Student: An aspartate sits in a loop just ahead of a helix on the target, a bacterial DUF6970 domain-containing protein. The binder facing it is a nanobody, numbered sequentially along its chain.

Target sequence: MPDEPDAQPAAVSDEWLTNLVQQLRQEDPANPPAKIYRYKYKEQTVYYLTSRCCDIPGKLFDVNGEVICEPDGSITGEGDGKCADFFKERTNETLIWEDKREQ

Starting nanobody: QVQLQESGGGLVQAGGSLRLSCAASGSDISKYIVTWYRQAPGKQREWVATMDDEGNKNYASSVEGRFTLSRDNAKNTVYLQMNSLKPEDTAVYYCNLLGISDLYWGQGTQVTVSS

This is the structural model for those sequences.
Amino acid sequence: MPDEPDAQPAAVSDEWLTNLVQQLRQEDPANPPAKIYRYKYKEQTVYYLTSRCCDIPGKLFDVNGEVICEPDGSITGEGDGKCADFFKERTNETLIWEDKREQ
Amino acid sequence: QVQLQESGGGLVQAGGSLRLSCAASGSDISKYIVTWYRQAPGKQREWVATMDDEGNKNYASSVEGRFTLSRDNAKNTVYLQMNSLKPEDTAVYYCNLLGISDLYWGQGTQVTVSS
Repeated sequence: MPDEPDAQPAAVSDEWLTNLVQQLRQEDPANPPAKIYRYKYKEQTVYYLTSRCCDIPGKLFDVNGEVICEPDGSITGEGDGKCADFFKERTNETLIWEDKREQ
Repeated sequence: QVQLQESGGGLVQAGGSLRLSCAASGSDISKYIVTWYRQAPGKQREWVATMDDEGNKNYASSVEGRFTLSRDNAKNTVYLQMNSLKPEDTAVYYCNLLGISDLYWGQGTQVTVSS
């Protein structure tokens, strides 16, 4: 892909993503192990951090690291209701990171 | 195991240019999100630029328009071309590789910009 200075329509800072992974690696390994995926959702690139024990909800981030919603998790497993269609409508699943440390 | 090596630092006058290299061995660098950070003495580490796994490039506002990322897959290397250097760019520059199950830091390369 050629490097064109003005061909980048969306500013994406991946500093937040690397910082999130470093934070997760400094914490005890979660159960189930934490994973971060990238998807296309409603024509936007989004990142999904999986839900984890105990009552830690999943989080859906935009490209700037802002939380859009909690698509799943909590006691009920149904998230915060702000993106109820996420699991149905998501496409282009790409695994970005997973915690492979022992639990 | 992935090994990475930064190089290309040095002493340069303000307005000059340097090209930093982040060379990897043991795995294909294109599978990693590659991030440059810098740290000046007595300051916190600062994000500089990121090339994600799809080749998208993003820059801190303090360097945008002056620094350019590129990748040479045959050499398994990501470059940071630094133009119009200023004394405030003086720092140790670090390359970070974020993979699916791994994360690597280089040992750093010193960049010194004299006024």

Tutor: That is the target's Asp14, and the site extends along the helix and onto nearby strands. All structures and binding effects here are computed, not measured.

Student: What does Ile33Val do in the binder's CDR1?

Tutor: It is predicted to weaken binding. Ile33 only grazes the target's Asp14, Leu17 and Ile96, and with valine the binder cannot be placed confidently. A shorter side chain probably falls further short of that partly hydrophobic patch.

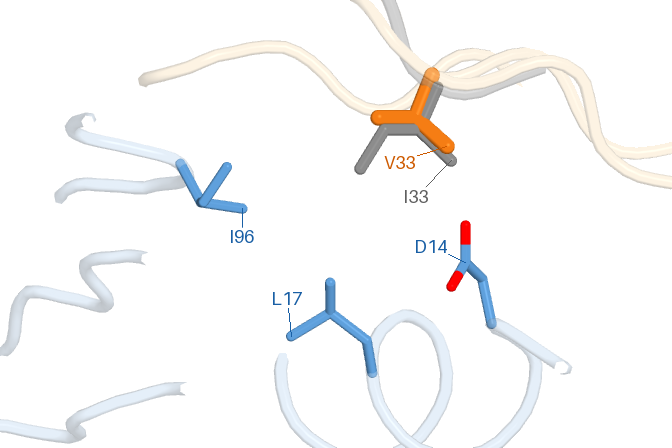
Ile33Val near the target's Asp14, Leu17 and Ile96, with the old side chain gray, the new one orange and target residues blue. In every panel, a dashed line is a polar contact in that particular model; the description keeps to bonds found in a majority of the models.

Student: And Asp53Ser, in CDR2?

Tutor: Predicted binding is reduced. Asp53 forms a salt bridge with the target's Arg38, on a strand. The variant has no reliable pose, plausibly because neutral serine cannot replace that charge pairing.

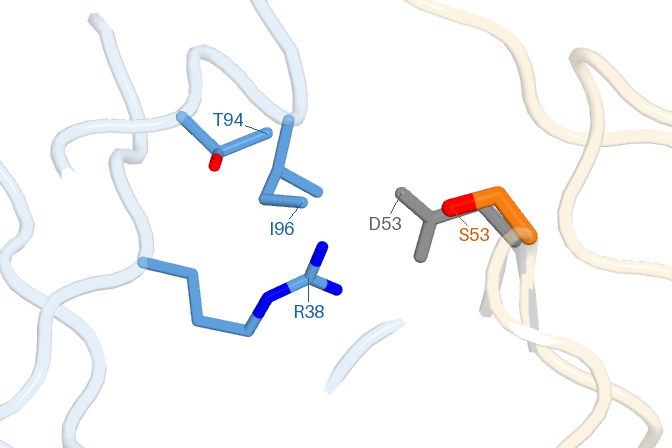
Asp53Ser, overlaid on the earlier pose, with the target's Arg38, Thr94 and Ile96.

Student: How about Thr50Tyr + Asn58Phe, both in CDR2?

Tutor: This is a much poorer predicted binder, with no dependable placement. Thr50 rests against the target's Asp14, while Asn58 skims Ala11, Val12 and Ser13. Two aromatic rings may crowd that loop, though either could be responsible.

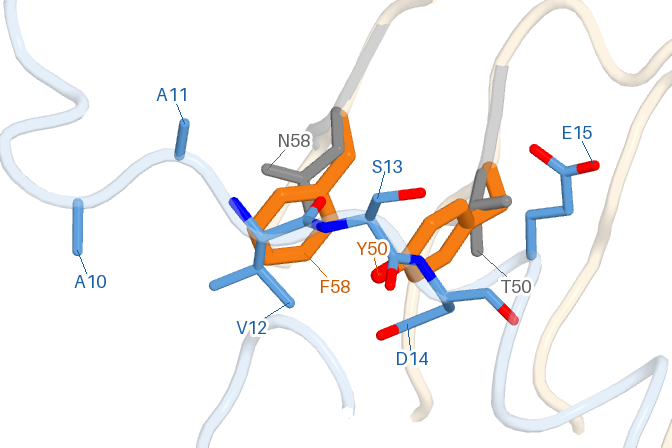
Thr50Tyr + Asn58Phe, overlaid on the earlier pose, beside target residues Ala10 through Glu15.

Student: What about Thr50Ala + Asn96Arg?

Tutor: The predicted effect is negative, and the pose becomes uncertain. Alanine trims the side chain lying against the target's Asp14. In CDR3, arginine puts length and charge where Asn96 just brushes the target's Thr18. Their effects cannot be separated.

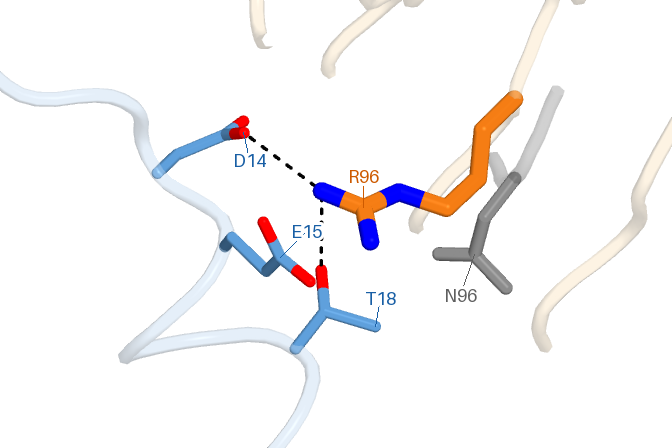
Asn96Arg with the target's Asp14, Glu15 and Thr18.

Student: What happens with Thr35Gln in CDR1?

Tutor: Binding is predicted to weaken. Thr35 makes only slight contact with Thr18 on the target's helix, and the variant has no convincing arrangement. There may be too little room for the longer glutamine.

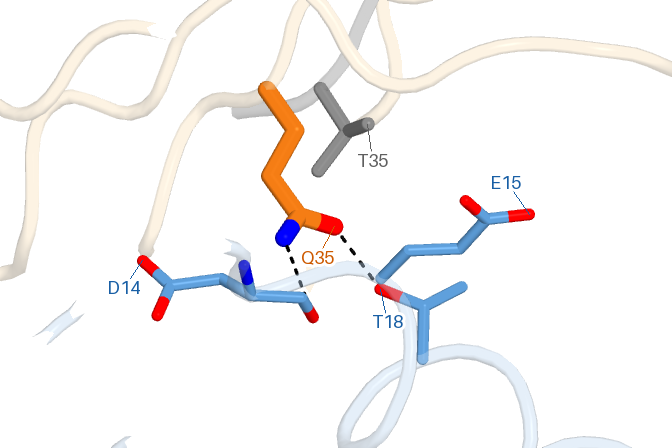
Thr35Gln with the target's Asp14, Glu15 and Thr18.

Student: And Thr35His?

Tutor: It is also a poorer predicted binder, without a trustworthy pose. Histidine, like glutamine, is polar but larger than threonine, so the light contact with the target's Thr18 need not mean there is space to fill.

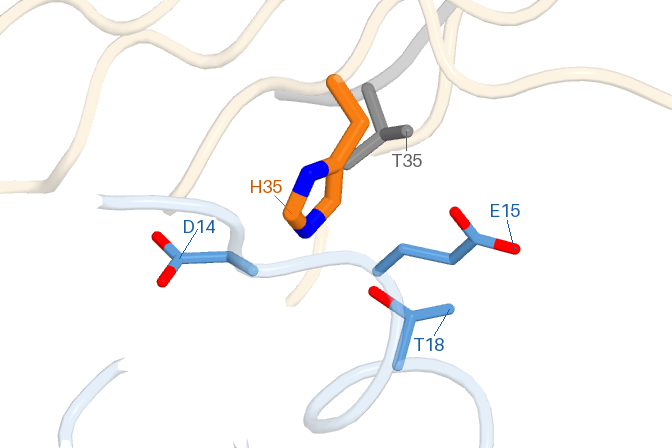
Thr35His with the target's Asp14, Glu15 and Thr18.

Student: What of Thr35Ser + Thr50Pro?

Tutor: Predicted binding is reduced, and the placement is unresolved. Serine drops a methyl group near the target's Thr18. Proline removes a hydroxyl beside the target's Asp14 and may distort the binder's backbone. Either could matter, so the running best is still the starting design.

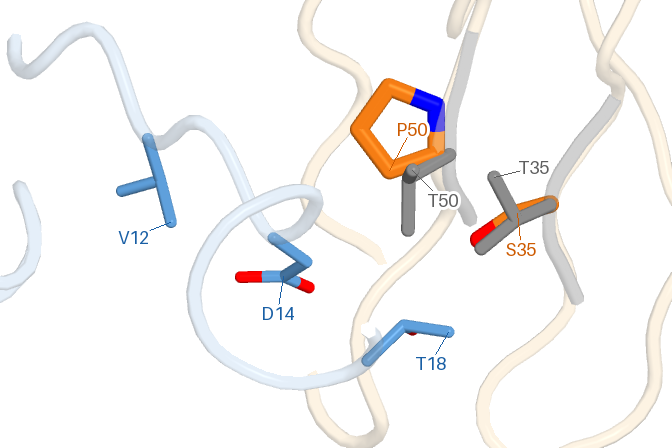
Thr35Ser + Thr50Pro, overlaid on the earlier pose, with the target's Val12, Asp14 and Thr18.

Student: How does Asp52Trp + Gly99Leu fare?

Tutor: The pair is predicted to weaken binding. Asp52 in CDR2 sits near the like charge of the target's Asp14, and Gly99 in CDR3 grazes its Ile96 and Trp97. Removing repulsion sounds helpful, but no confident complex emerges. Added bulk or lost glycine flexibility may outweigh any relief.

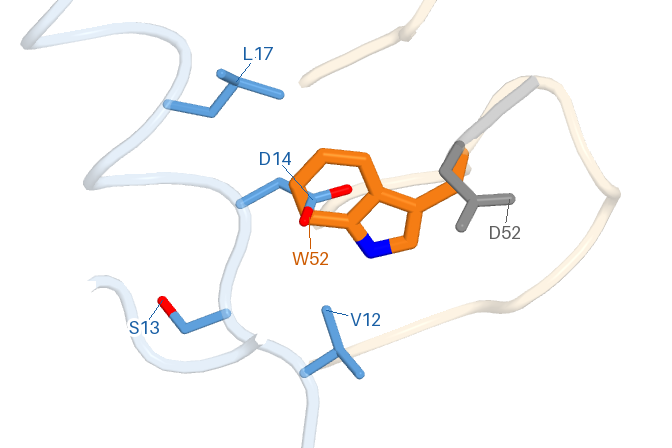
Asp52Trp, overlaid on the earlier pose, with the target's Val12, Ser13, Asp14 and Leu17.

Student: What does Ile33Leu do?

Tutor: Its predicted effect is negative, with no reliable pose. Leucine matches isoleucine in size and branches differently, so perhaps it adds too little to the faint contacts with the target's Asp14, Leu17 and Ile96. The contacts alone do not explain the drop.

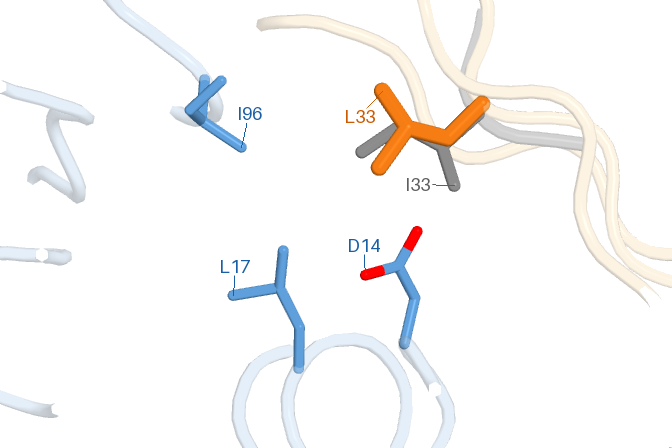
Ile33Leu with the target's Asp14, Leu17 and Ile96.

Student: And Thr50Asn?

Tutor: It is predicted to strengthen binding. Asn50 keeps threonine's packing against the target's Asp14 and adds a hydrogen bond to it. An amide is a good donor for a carboxylate, and this one appears to have the reach. The binder's framework Trp47 also gains a hydrogen bond to Asp14, and its Leu103 gains contact with the target's Val21. This becomes the running best.

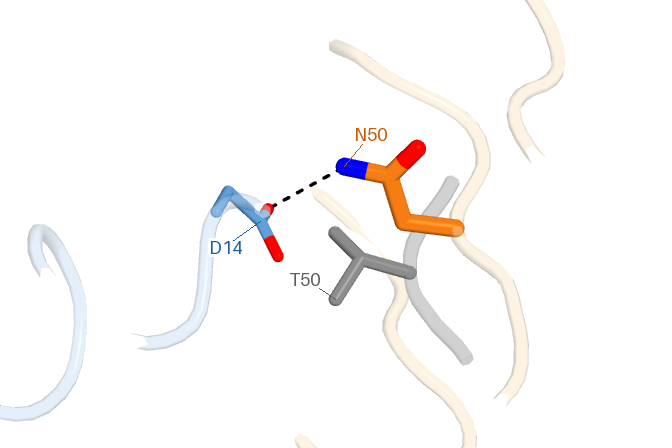
Thr50Asn with the target's Asp14.

Student: On that design, what about Tyr59Arg in CDR2?

Tutor: Predicted binding is essentially unchanged. Both tyrosine and arginine merely brush the target's Ala11, which suggests a peripheral position. The substitution is not kept.

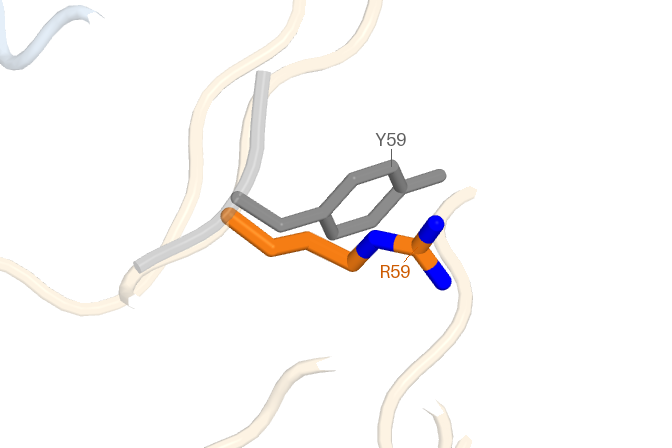
Tyr59Arg, with no target residue close enough to be drawn.

Student: How about Asp53Asn + Leu103Ile?

Tutor: The predicted effect is strongly negative, and the binder has no secure placement. Asparagine keeps aspartate's shape but lacks the charge that pairs with the target's Arg38. Isoleucine reshapes a CDR3 side chain lying on the target's Val21 and Gln22. The result fits the earlier loss with serine at 53, but both substitutions may contribute.

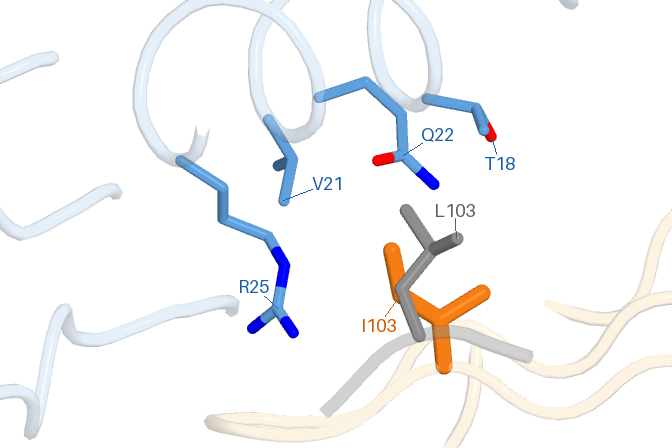
Leu103Ile with the target's Thr18, Val21, Gln22 and Arg25.

Student: And Ile100Tyr + Leu103Val, both in CDR3?

Tutor: This variant is a far poorer predicted binder, and its pose is uncertain. Ile100 lies against the target's Leu95 and shares a backbone hydrogen bond with Glu98, as neighboring strands do. Tyrosine might disrupt that alignment, while valine at 103 might fall short of the target's helix.

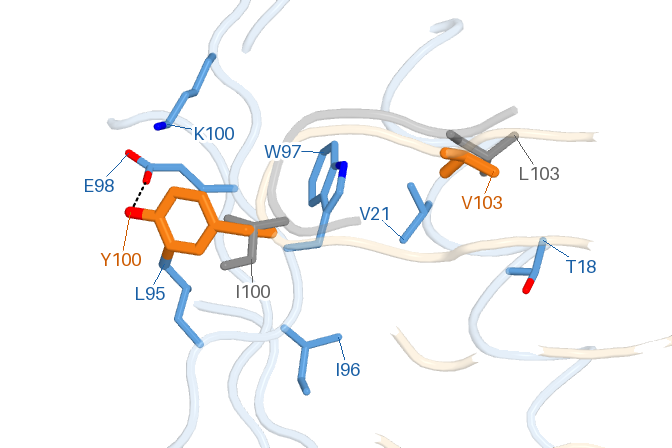
Ile100Tyr + Leu103Val with the target's Thr18, Val21, Leu95 through Glu98, and Lys100.

Student: What does Ile100Trp do alone?

Tutor: Predicted binding is greatly reduced, again without a credible pose. Here one substitution suffices. The large ring probably cannot fit by the target's Leu95 while the backbone stays close enough to pair with Glu98.

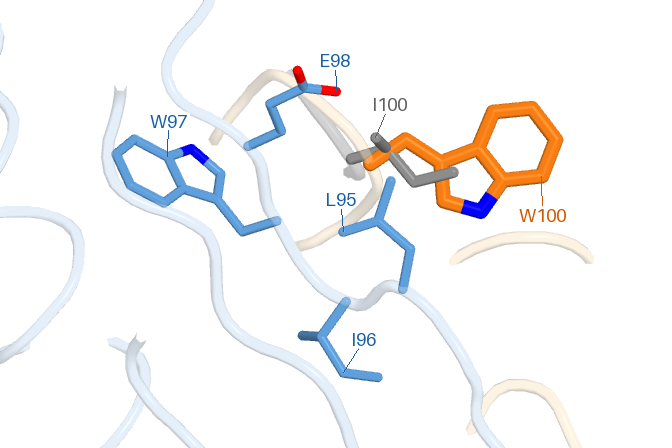
Ile100Trp with the target's Leu95, Ile96, Trp97 and Glu98.

Student: What about Tyr59Lys + Ser101Phe?

Tutor: The predicted effect is about neutral. Lysine grazes the target's Ala11 as tyrosine does. In CDR3, Ser101 touches the target's Lys100, and phenylalanine extends that contact to Glu98. A hydrophobic ring may gain little against charged residues. Neither substitution is carried forward.

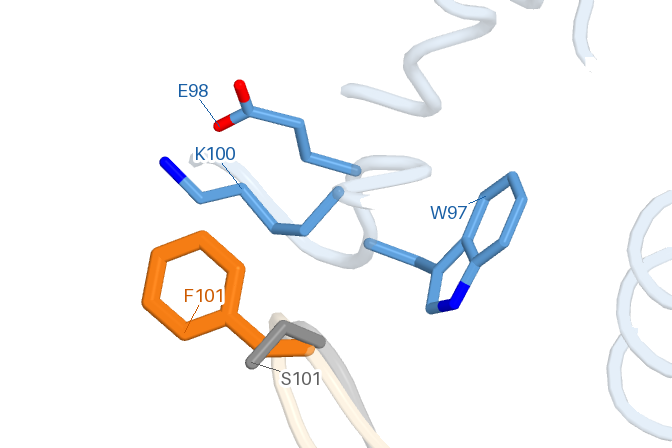
Ser101Phe with the target's Trp97, Glu98 and Lys100.

Student: And Ile33Phe?

Tutor: It is a better predicted binder. Phe33 packs against the target's Asp14, Leu17 and Ile96, which isoleucine hardly reaches. The ring seems to fill a gap that valine and leucine cannot. The binder's Thr35 also settles against Asp14, although its Tyr37 loses a hydrogen bond to the target's Thr18. The running best now carries Phe33 and Asn50.

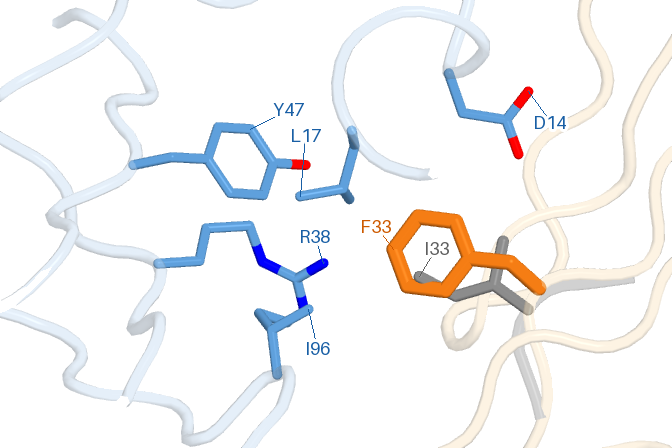
Ile33Phe with the target's Asp14, Leu17, Arg38, Tyr47 and Ile96.

Student: What happens with Ile100Val + Ser101Asp?

Tutor: Predicted binding is improved, and both join the running best. Val100 keeps the contacts with the target's Leu95 and Glu98, and adds packing and a backbone hydrogen bond with Ile96. Asp101 only skims the target's Trp97, Glu98 and Lys100, where serine packs on Lys100. The binder's Asp102 gains packing and a salt bridge with the target's Arg25, and Tyr37 recovers its bond to Thr18. Compact valine may let the backbones pair more closely, but neither substitution can take the credit alone.

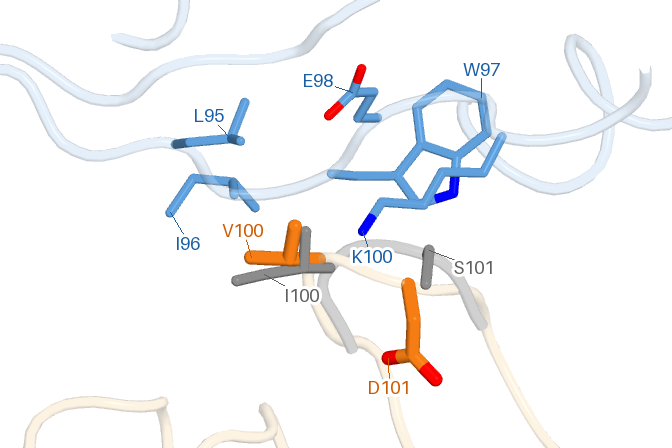
Ile100Val + Ser101Asp with the target's Leu95, Ile96, Trp97, Glu98 and Lys100.

Student: How does Phe33Val + Leu98Arg fare?

Tutor: It is predicted to weaken binding sharply, leaving no dependable pose. Valine removes the ring that covers the target's Asp14, Leu17 and Ile96. Arginine brings a charge to where Leu98, in CDR3, rests on the target's hydrophobic Leu17 and Val21. Both plausibly cost packing, in unknown shares.

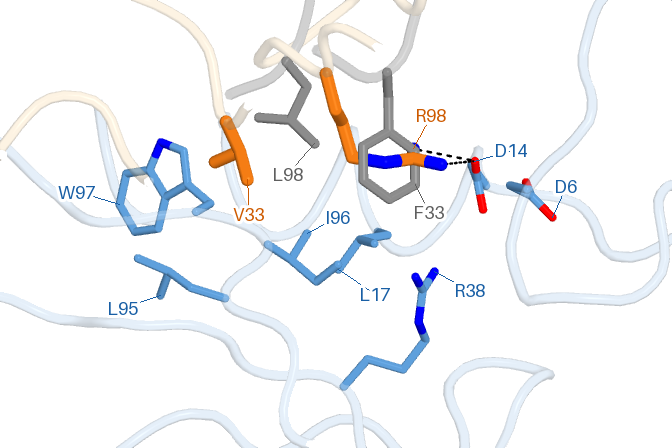
Phe33Val + Leu98Arg with the target's Asp6, Asp14, Leu17, Arg38, Leu95, Ile96 and Trp97.

Student: Which design is best overall?

Tutor: The one carrying Ile33Phe + Thr50Asn + Ile100Val + Ser101Asp. It is a far better predicted binder than the start, and its interface is modelled with confidence.

Final nanobody: QVQLQESGGGLVQAGGSLRLSCAASGSDISKYFVTWYRQAPGKQREWVANMDDEGNKNYASSVEGRFTLSRDNAKNTVYLQMNSLKPEDTAVYYCNLLGVDDLYWGQGTQVTVSS

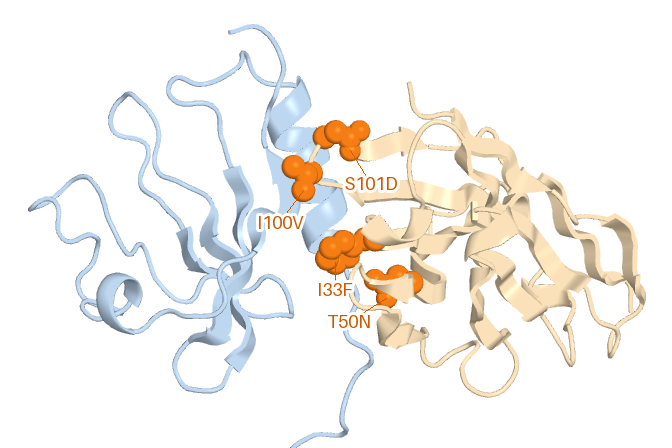
The whole final complex, with the target pale blue, the binder pale orange and side chains that differ from the start as orange spheres.

Student: So what does this target want from a binder?

Tutor: The predictions favor hydrogen-bond donors around the target's Asp14, supplied by the binder's Asn50, Thr35 and Trp47. They favor an aromatic ring at binder position 33 to cover Leu17 and Ile96, and a compact hydrophobic residue at 100, where the backbone pairs with the target's Ile96 and Glu98.

Acidic side chains meet the target's arginines: Asp53 and Glu54 pair with Arg38, and Asp102 with Arg25. The binder's Leu98 and Leu103 cover the helix around Val21, while its framework Tyr37, Arg45 and Trp105 hydrogen-bond to the target's Thr18, Asn19 and Gln22. Binder position 59 seems to matter little.

The predictions disfavor valine or leucine at 33, larger side chains at 35, losing the charge at 53 and a bulky ring at 100. Rings at 50 and 58, arginine at 98 and replacements for Leu103 also look unfavorable, though that evidence comes only from paired substitutions.